Side-chain swaps in a nanobody against a DUF3303 protein

Target, a DUF3303 domain-containing protein from Rhodospirillaceae (possibly one domain of it): MKNFICVHEFKSESLQEKYFEAIRYFEDRSVSSIKDGKAHFLMNFNNGTESMKMFCWWEAVDADAIIEKLGEMNVFFETECIEMNNVFDTRTDQS

Starting nanobody (VHH): QVQLVESGGGLVQAGGSLRLSCGASGTGGPILNQGWYRQASGKQRELVASINLVGDTKYADSVKGRFTISRDNAKNTVYLQMNSLKPEDTAVYYCKAVLIAFWVSVDYWGQGTQVTVSS

This is the structural model for those sequences.
């Protein structure tokens, strides 16, 4: 599994609005990508409707696996994934 | 609880028509994609027709020009108009709905409705 930073750009302001409306109805926050798959979502960074771009961190075998995992979410935005091999996380316990 | 209820199946002669309905309840929000799959005895389940959140439709090649999917957003219901039916259209037809669950989607399936086309 490799690390990817993905940029999602909403295809239109109308689709951005529909996306943020849809996620308000998210009912099961315990549904997670299990490590037994080809792509696992980790984090999303966004500014709501103030930005047409969102950024995600994924672990995946390749970028195509991420696009496949997104599935019907791809109706909202175009996605470009960039492989990133080095991660520095200041929250990691080093003591 | 999400529930999908199919109706409108039955027995029809070749060349006839049927209209399937699939009502969705307990969704809590918008449906990303909803459609119809069918499974003939001894075969794998296959896509027949689907419609997504923005109205894009997909059809199996075998049904193009004969079947039409439509949606009533007020009722959370999709319809499959099946015209010029053939014996090879005989199958159990399942409704499927795709809902958002965080950054992924979750599939929900109906119980299925039998369509039988006699020659």
């Amino acid at each position: 599994m490799k690390n990817f930073i993905c940029v999602h750009e909403f295809k239109s302001e109308s689709l951005q609005e529909k996306y943020f409306e849809a996620i308000r109805y998210f009912e099961d926050r315990s549904v997670s990508s299990i490590k037994d798959g080809k792509a696992h979502f980790l984090m999303n960074f966004n500014n709501g409707t103030e930005s047409m771009k969102m950024f995600c961190w994924w672990e995946a075998v390749d970028a195509d696996a991420i696009i496949e995992k997104l599935g019907e979410m791809n109706v909202f935005f175009e996605t470009e994934c960039i492989e990133m091999n080095n991660v520095f996380d200041t929250r990691t316990d080093q003591s | 609880q999400v529930q999908l209820v199919e109706s409108g199946g039955g027995l029809v002669q070749a060349g006839g028509s049927l209209r399937l309905s699939c009502g969705a309840s307990g969704t809590g929000g918008p449906i990303l994609n909803q459609g119809w799959y069918r499974q003939a005895s001894g075969k794998q389940r296959e896509l027949v027709a689907s419609i997504n959140l923005v109205g894009d439709t997909k059809y199996a090649d075998s049904v193009k020009g004969r079947f039409t999917i439509s949606r009533d957003n007020a009722k959370n219901t999709v319809y499959l108009q099946m015209n010029s039916l053939k014996p090879e259209d005989t199958a159990v037809y399942y409704c499927k709905a795709v809902l958002i669950a965080f950054w992924v989607s979750v599939d929900y399936w109906g119980q299925g409705t039998q369509v039988t086309v006699s020659s």

The site is a largely nonpolar surface built from helices and strands. The target's helices supply Ala22, Ile23, Tyr25 and Phe26 in one stretch and Lys69, Glu72, Met73, Val75 and Phe76 in another. Its strand residues His8, Phe41, Asn44, Met54, Cys56 and Phe77 join helical Tyr19 to form a pocket around Trp103 of the nanobody's CDR3. CDR1 and CDR2 lie against the helices.

All structures here are models, and all effects on binding are predictions from scoring them, not measurements. Residues are numbered sequentially along each chain, without an antibody numbering scheme.

The first design, L32Y, ranks worse than the start. Leu32 in CDR1 rests against the target's Glu72 and Phe76, whereas the tyrosine variant cannot be placed with confidence. A larger, rigid ring may fit poorly against this helix, though that remains a guess without a reliable pose.

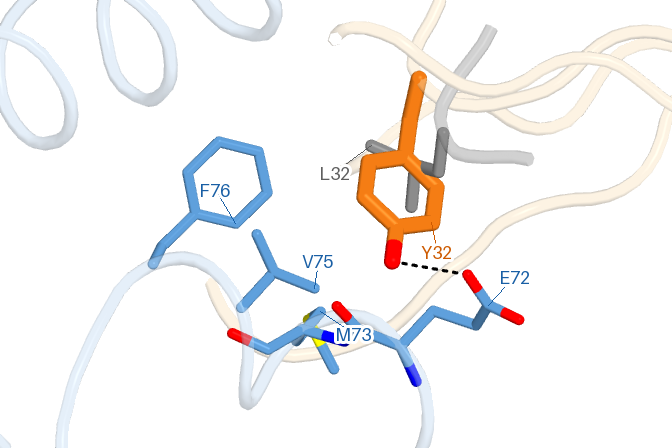
L32Y near target Glu72, Met73, Val75 and Phe76, with the old side chain in gray, the new one in orange and target residues in blue. In every panel, a dashed line is a polar contact in that particular model; the text follows the consensus of the predictions, so the two can differ.

Swapping I100M and W103F together in CDR3 gives a design that ranks better. Ile100 touches the target's Ile23 and Met73; the longer, flexible methionine also reaches Tyr19, Ala22, Phe26 and Phe76, bridging both helical stretches. Phe103 stays in the pocket, trading target Asn44 for Trp58 and Leu70, and the backbones of binder residues 101 and 103 hydrogen-bond to target Ser32. Fuller nonpolar packing plausibly helps, but neither swap can be credited alone. Both carry forward in the best design so far.

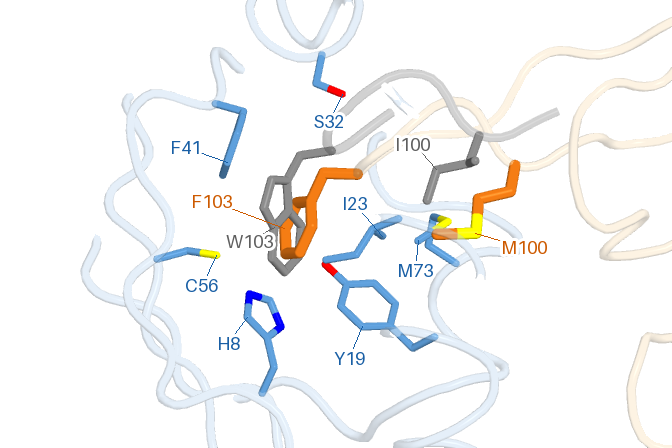
W103F and I100M with target His8, Tyr19, Ile23, Ser32, Phe41, Cys56 and Met73.

F103K is far inferior by the score. The binder's phenylalanine sits among the aromatic and sulfur-containing side chains of the pocket, and with lysine no dependable pose emerges. The likely cost is burying a positive charge with no acidic partner among those residues.

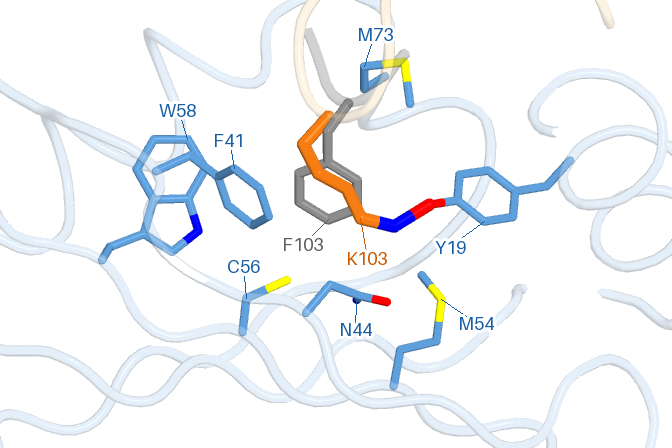
F103K with target Tyr19, Phe41, Asn44, Met54, Cys56, Trp58 and Met73.

With L32N, the design ranks far worse. Leu32 now lies against target Glu72, Met73 and Phe76, and the asparagine variant leaves the binding pose uncertain. Asparagine is close to leucine in size but polar. Taken with the tyrosine result, this suggests that the spot needs both modest size and nonpolar character.

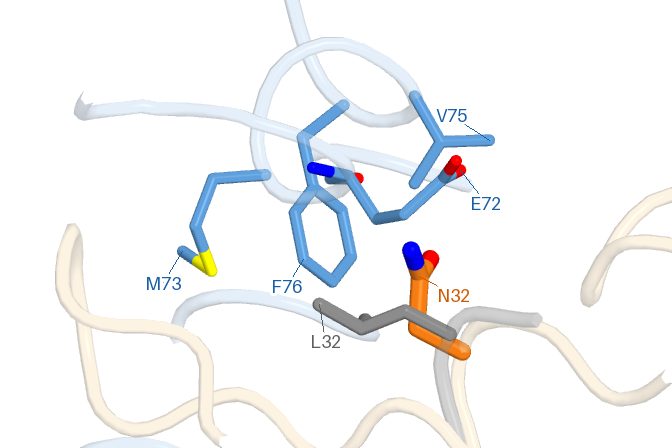
L32N, laid onto the earlier design's pose, with target Glu72, Met73, Val75 and Phe76.

The pair N33Q and S105G ranks worse. Gln33 in CDR1 keeps the hydrogen bond that Asn33 makes to target Glu72. In CDR3, Ser105 grazes target Leu70, Glu72 and Met73, and glycine grazes only Met73. Elsewhere, binder Leu53, Val54 and Met100 lose touch with target Val75, Leu15 and Phe26, respectively. Either swap adds flexibility that could loosen the fit, and their effects cannot be separated.

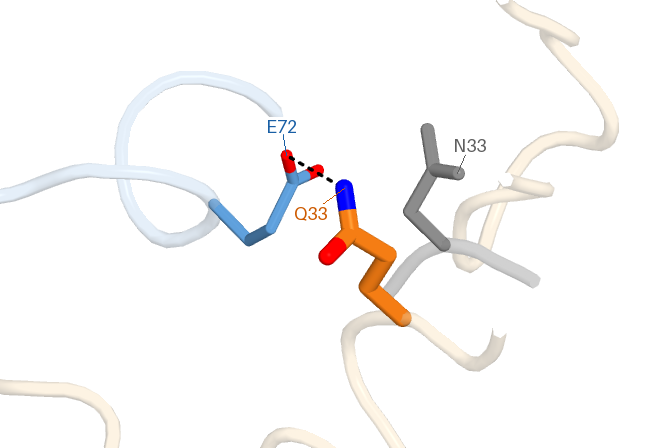
N33Q beside target Glu72.

G28D in CDR1 is superior by the score. Gly28 has no lasting contact with the target, and aspartate only brushes Tyr25 and Phe26. However, binder Pro30 now packs against those two rings and Val54 reaches target Lys18, while a few contacts go, including the hydrogen bond from binder Ala101 to target Ser32. No salt bridge appears, so the benefit may come from restraining a glycine-rich loop. Asp28 joins the best design so far.

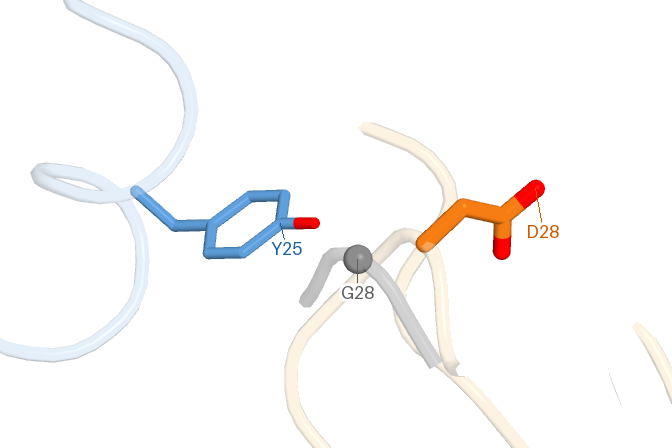
G28D beside target Tyr25, with the old binder laid onto the new pose.

At the neighboring glycine, G29N ranks worse. Asparagine packs against target Phe26, which Gly29 only skims, but binder Pro30 loses target Tyr25, Val54 loses Lys18 and Phe102 loses Val31. A side chain here may nudge the loop out of place, so that one new contact comes at the expense of others.

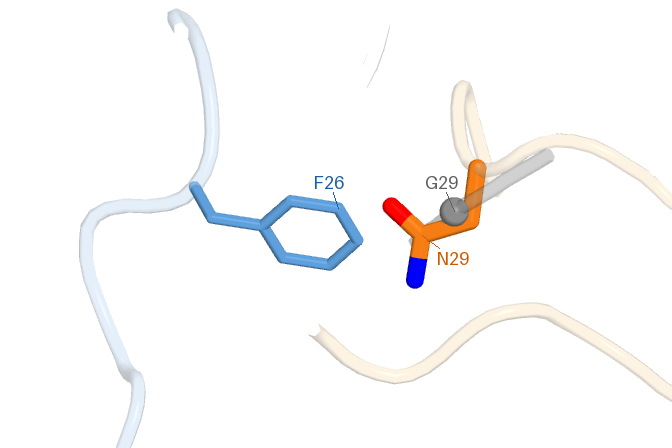
G29N beside target Phe26, with the old binder laid onto the new pose.

A design combining T27Q and P30A in CDR1 is inferior by the score. Thr27's light touch on target Tyr25 disappears with glutamine. Pro30 lies against target Ala22, Tyr25 and Phe26, whereas alanine scarcely reaches Ala22. In CDR3, Ser105 also loses a hydrogen bond to the backbone of target Leu70. Removing proline's packing surface and stiffness is a reasonable explanation, though T27Q may contribute.

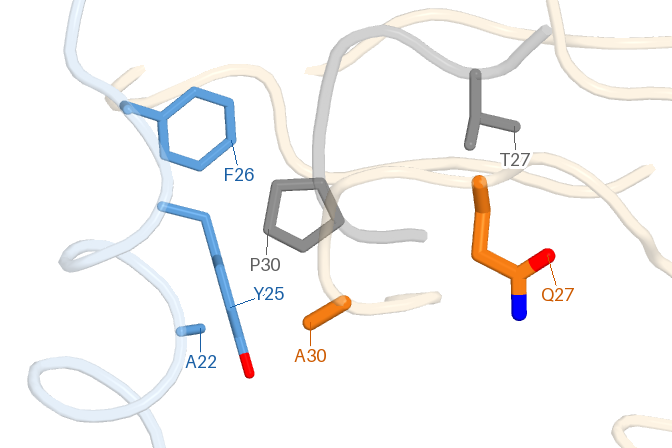
P30A and T27Q with target Ala22, Tyr25 and Phe26.

D28S with M100F ranks worse. Ser28 brushes target Tyr25 and Phe26 much as aspartate does. Phe100 keeps methionine's partners and adds target Tyr19 and Phe76, yet binder Pro30 comes away from Tyr25 and Phe26, and Val54 from Lys18. These are the contacts that arrived with Asp28, so either its removal or the bulkier ring could be responsible. Broader contact at one position does not guarantee a better interface.

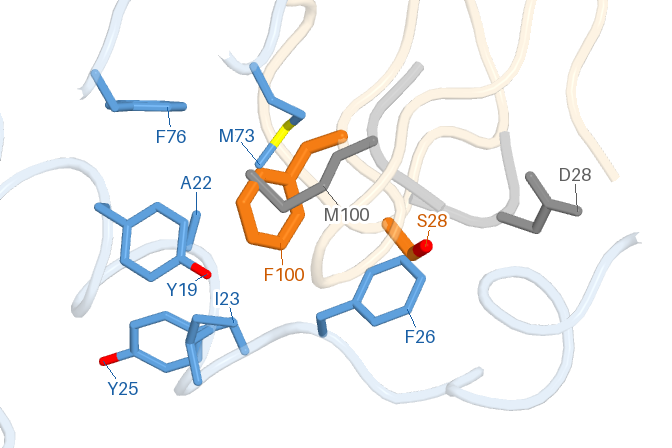
M100F and D28S with target Tyr19, Ala22, Ile23, Tyr25, Phe26, Met73 and Phe76.

In CDR2, L53Q leaves the design ranking worse. Leu53 packs against target Phe76, while glutamine makes only glancing contact. With no other contact changes, the simplest reading is that a polar amide covers this aromatic ring less well than a hydrocarbon does.

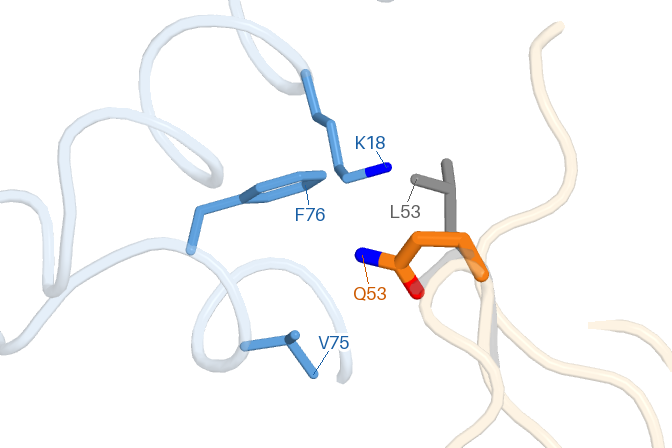
L53Q with target Lys18, Val75 and Phe76.

F103M ranks about the same as the best design so far. Methionine keeps target His8, Tyr19, Phe41, Cys56 and Phe77 but gives up Met54 and Leu70, and binder Ser105 loses its hydrogen bond to the Leu70 backbone. The pocket seems to accept a flexible nonpolar chain as readily as a ring. Phe103 stays for now.

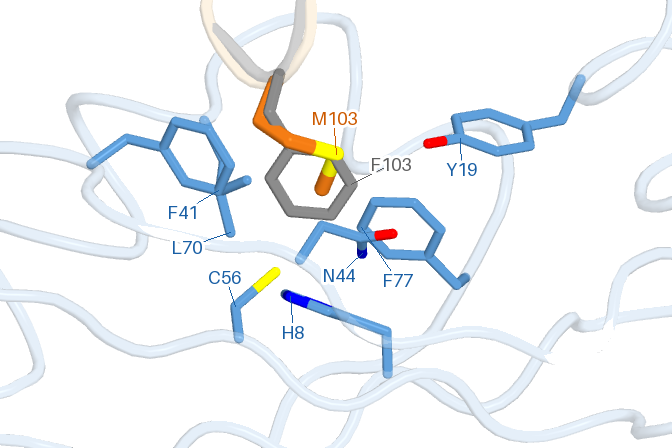
F103M with target His8, Tyr19, Phe41, Asn44, Cys56, Leu70 and Phe77.

Pairing L53I with F103M gives a design that is superior by the score. Met103 has the same pocket partners as in the previous design, and Ile53 packs against target Phe76 just as leucine does. Since F103M alone makes little difference, the gain points to isoleucine, possibly in concert with methionine. The contacts do not explain it, though branching nearer the backbone might steady the side chain. Both swaps carry forward.

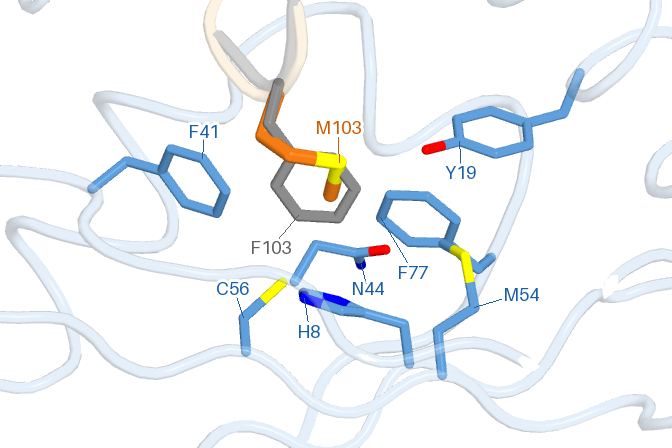
F103M with target His8, Tyr19, Phe41, Asn44, Met54, Cys56 and Phe77.

L32K together with F102S ranks far worse. Lys32 abandons leucine's place on target Glu72, Met73 and Phe76 for Ala22, forming no salt bridge with the glutamate. In CDR3, Phe102 covers target Ile23, Phe26, Val31 and Phe41; serine retains only Phe41 and adds a backbone hydrogen bond to Tyr19. The nanobody shifts on the target, bringing binder Asp28 against Arg24 and Tyr25 and pulling Pro30 off the helix. The new polar contacts apparently cannot replace two nonpolar anchors, though each swap's share is unknown.

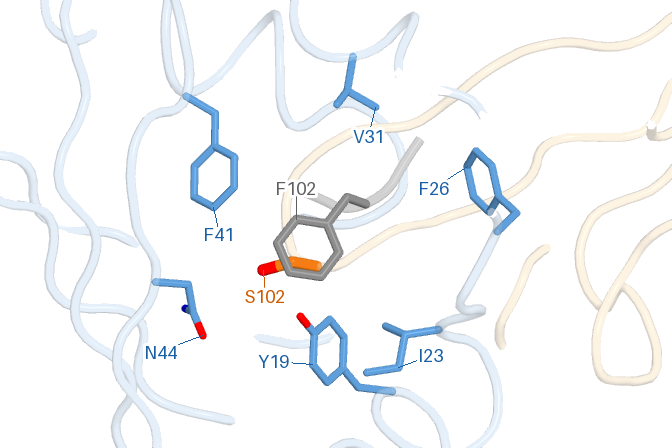
F102S with target Tyr19, Ile23, Phe26, Val31, Phe41 and Asn44.

The design carrying V54W and A101I is inferior by the score. In CDR2, tryptophan trades valine's contact with target Leu15 for Lys18 and Phe76. In CDR3, Ile101 packs against target Ile34, which alanine only grazes. Meanwhile binder Ile53 loses target Phe76, Leu32 loses Met73 and Phe102 loses Val31. The added bulk of either swap may displace neighbors that already fit well.

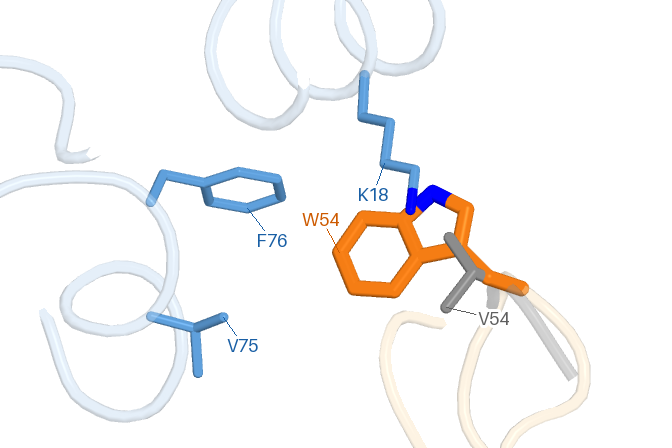
V54W with target Lys18, Val75 and Phe76, with the old binder laid onto the new pose.

I53D plus M103F ranks far worse. Phe103 reaches more of the pocket than methionine, adding target Met54, Trp58 and Leu70. Asp53, however, hardly meets target Phe76, and binder Met100 loses that ring too. Phenylalanine and methionine ranked alike at 103 earlier, so aspartate is the likelier cause. As with glutamine, a polar group appears to be a poor partner for Phe76, and a charge probably more so.

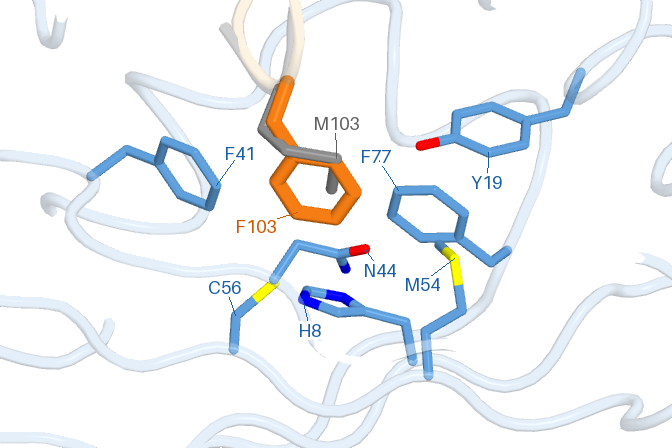
M103F with target His8, Tyr19, Phe41, Asn44, Met54, Cys56 and Phe77.

With F102E and S105P, the design ranks worse. Glu102 keeps target Phe41 but loses the ring's contacts with Ile23, Phe26 and Val31. Ser105 hydrogen-bonds to the backbone of target Lys69 and Leu70; proline, lacking both a backbone NH and a hydroxyl, merely packs against Leu70. Binder Val104 also loses target Trp58 and Lys69. A charge on a nonpolar patch and the missing hydrogen bonds are both plausible costs.

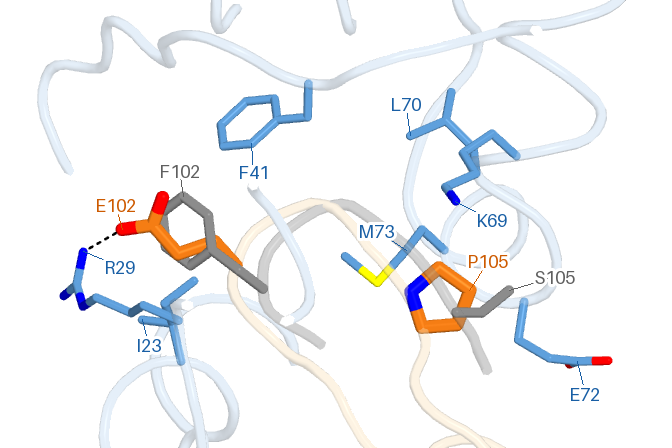
F102E and S105P with target Ile23, Arg29, Phe41, Lys69, Leu70, Glu72 and Met73.

V104P in CDR3 ranks better and is kept. Proline holds valine's contacts with target Trp58 and Lys69 and adds Phe41. Around it, binder Phe102 reaches target Asn44, Met103 reaches Leu70, and Ser105 gains a further hydrogen bond to the Lys69 backbone. Proline here may fix the loop in a shape that suits the pocket while leaving Ser105 free to bond.

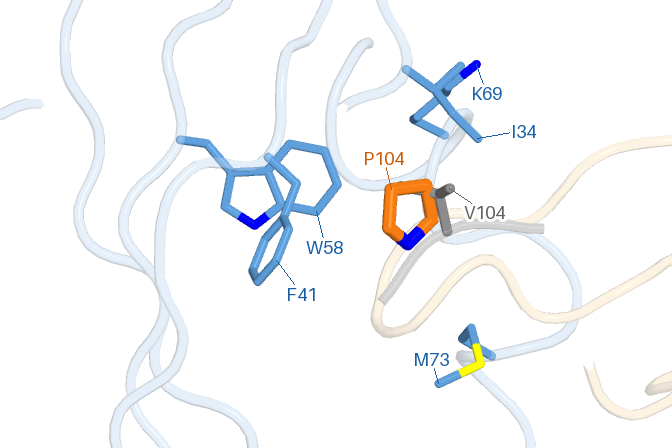
V104P with target Ile34, Phe41, Trp58, Lys69 and Met73.

This design is the best overall. It differs from the start by G28D, L53I, I100M, W103M and V104P, ranks far better than the start, and has a confidently predicted interface.

Its sequence is: QVQLVESGGGLVQAGGSLRLSCGASGTDGPILNQGWYRQASGKQRELVASINIVGDTKYADSVKGRFTISRDNAKNTVYLQMNSLKPEDTAVYYCKAVLMAFMPSVDYWGQGTQVTVSS

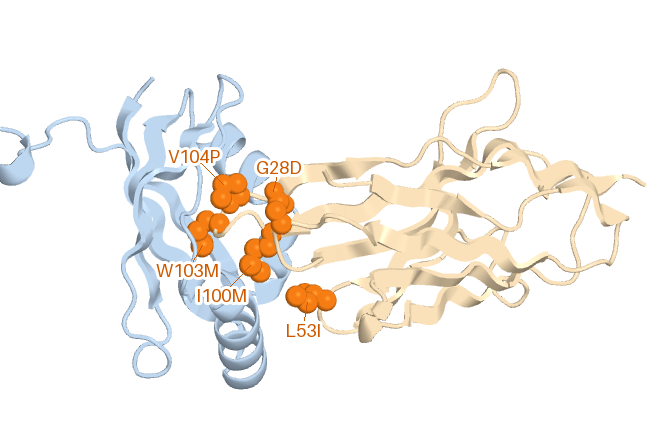
The whole final complex, with the target in pale blue, the nanobody in pale orange and the side chains that differ from the start as orange spheres.

For this target, the predictions favor a nonpolar CDR3 tip held in a defined shape. Binder position 103 fills the pocket around target Tyr19, Phe41, Cys56 and Phe77, where methionine or phenylalanine serves. Proline at 104 packs beside it against target Trp58. The favored design also has Met100 bridging the helices, Phe102 covering target Ile23 and Phe26, and Ser105 bonding to the backbone of target Lys69 and Leu70, although those three positions were only varied alongside others.

Around the target's Phe76, the predictions favor medium-sized aliphatic side chains, leucine at binder position 32 and isoleucine at 53. Near target Tyr25 and Phe26, they favor a CDR1 with Asp28 and Gly29 that keeps Pro30 against the helix. They argue against lysine in the pocket, polar or charged residues at 32 and 53 and probably 102, and added bulk that gains contacts of its own while its neighbors lose theirs.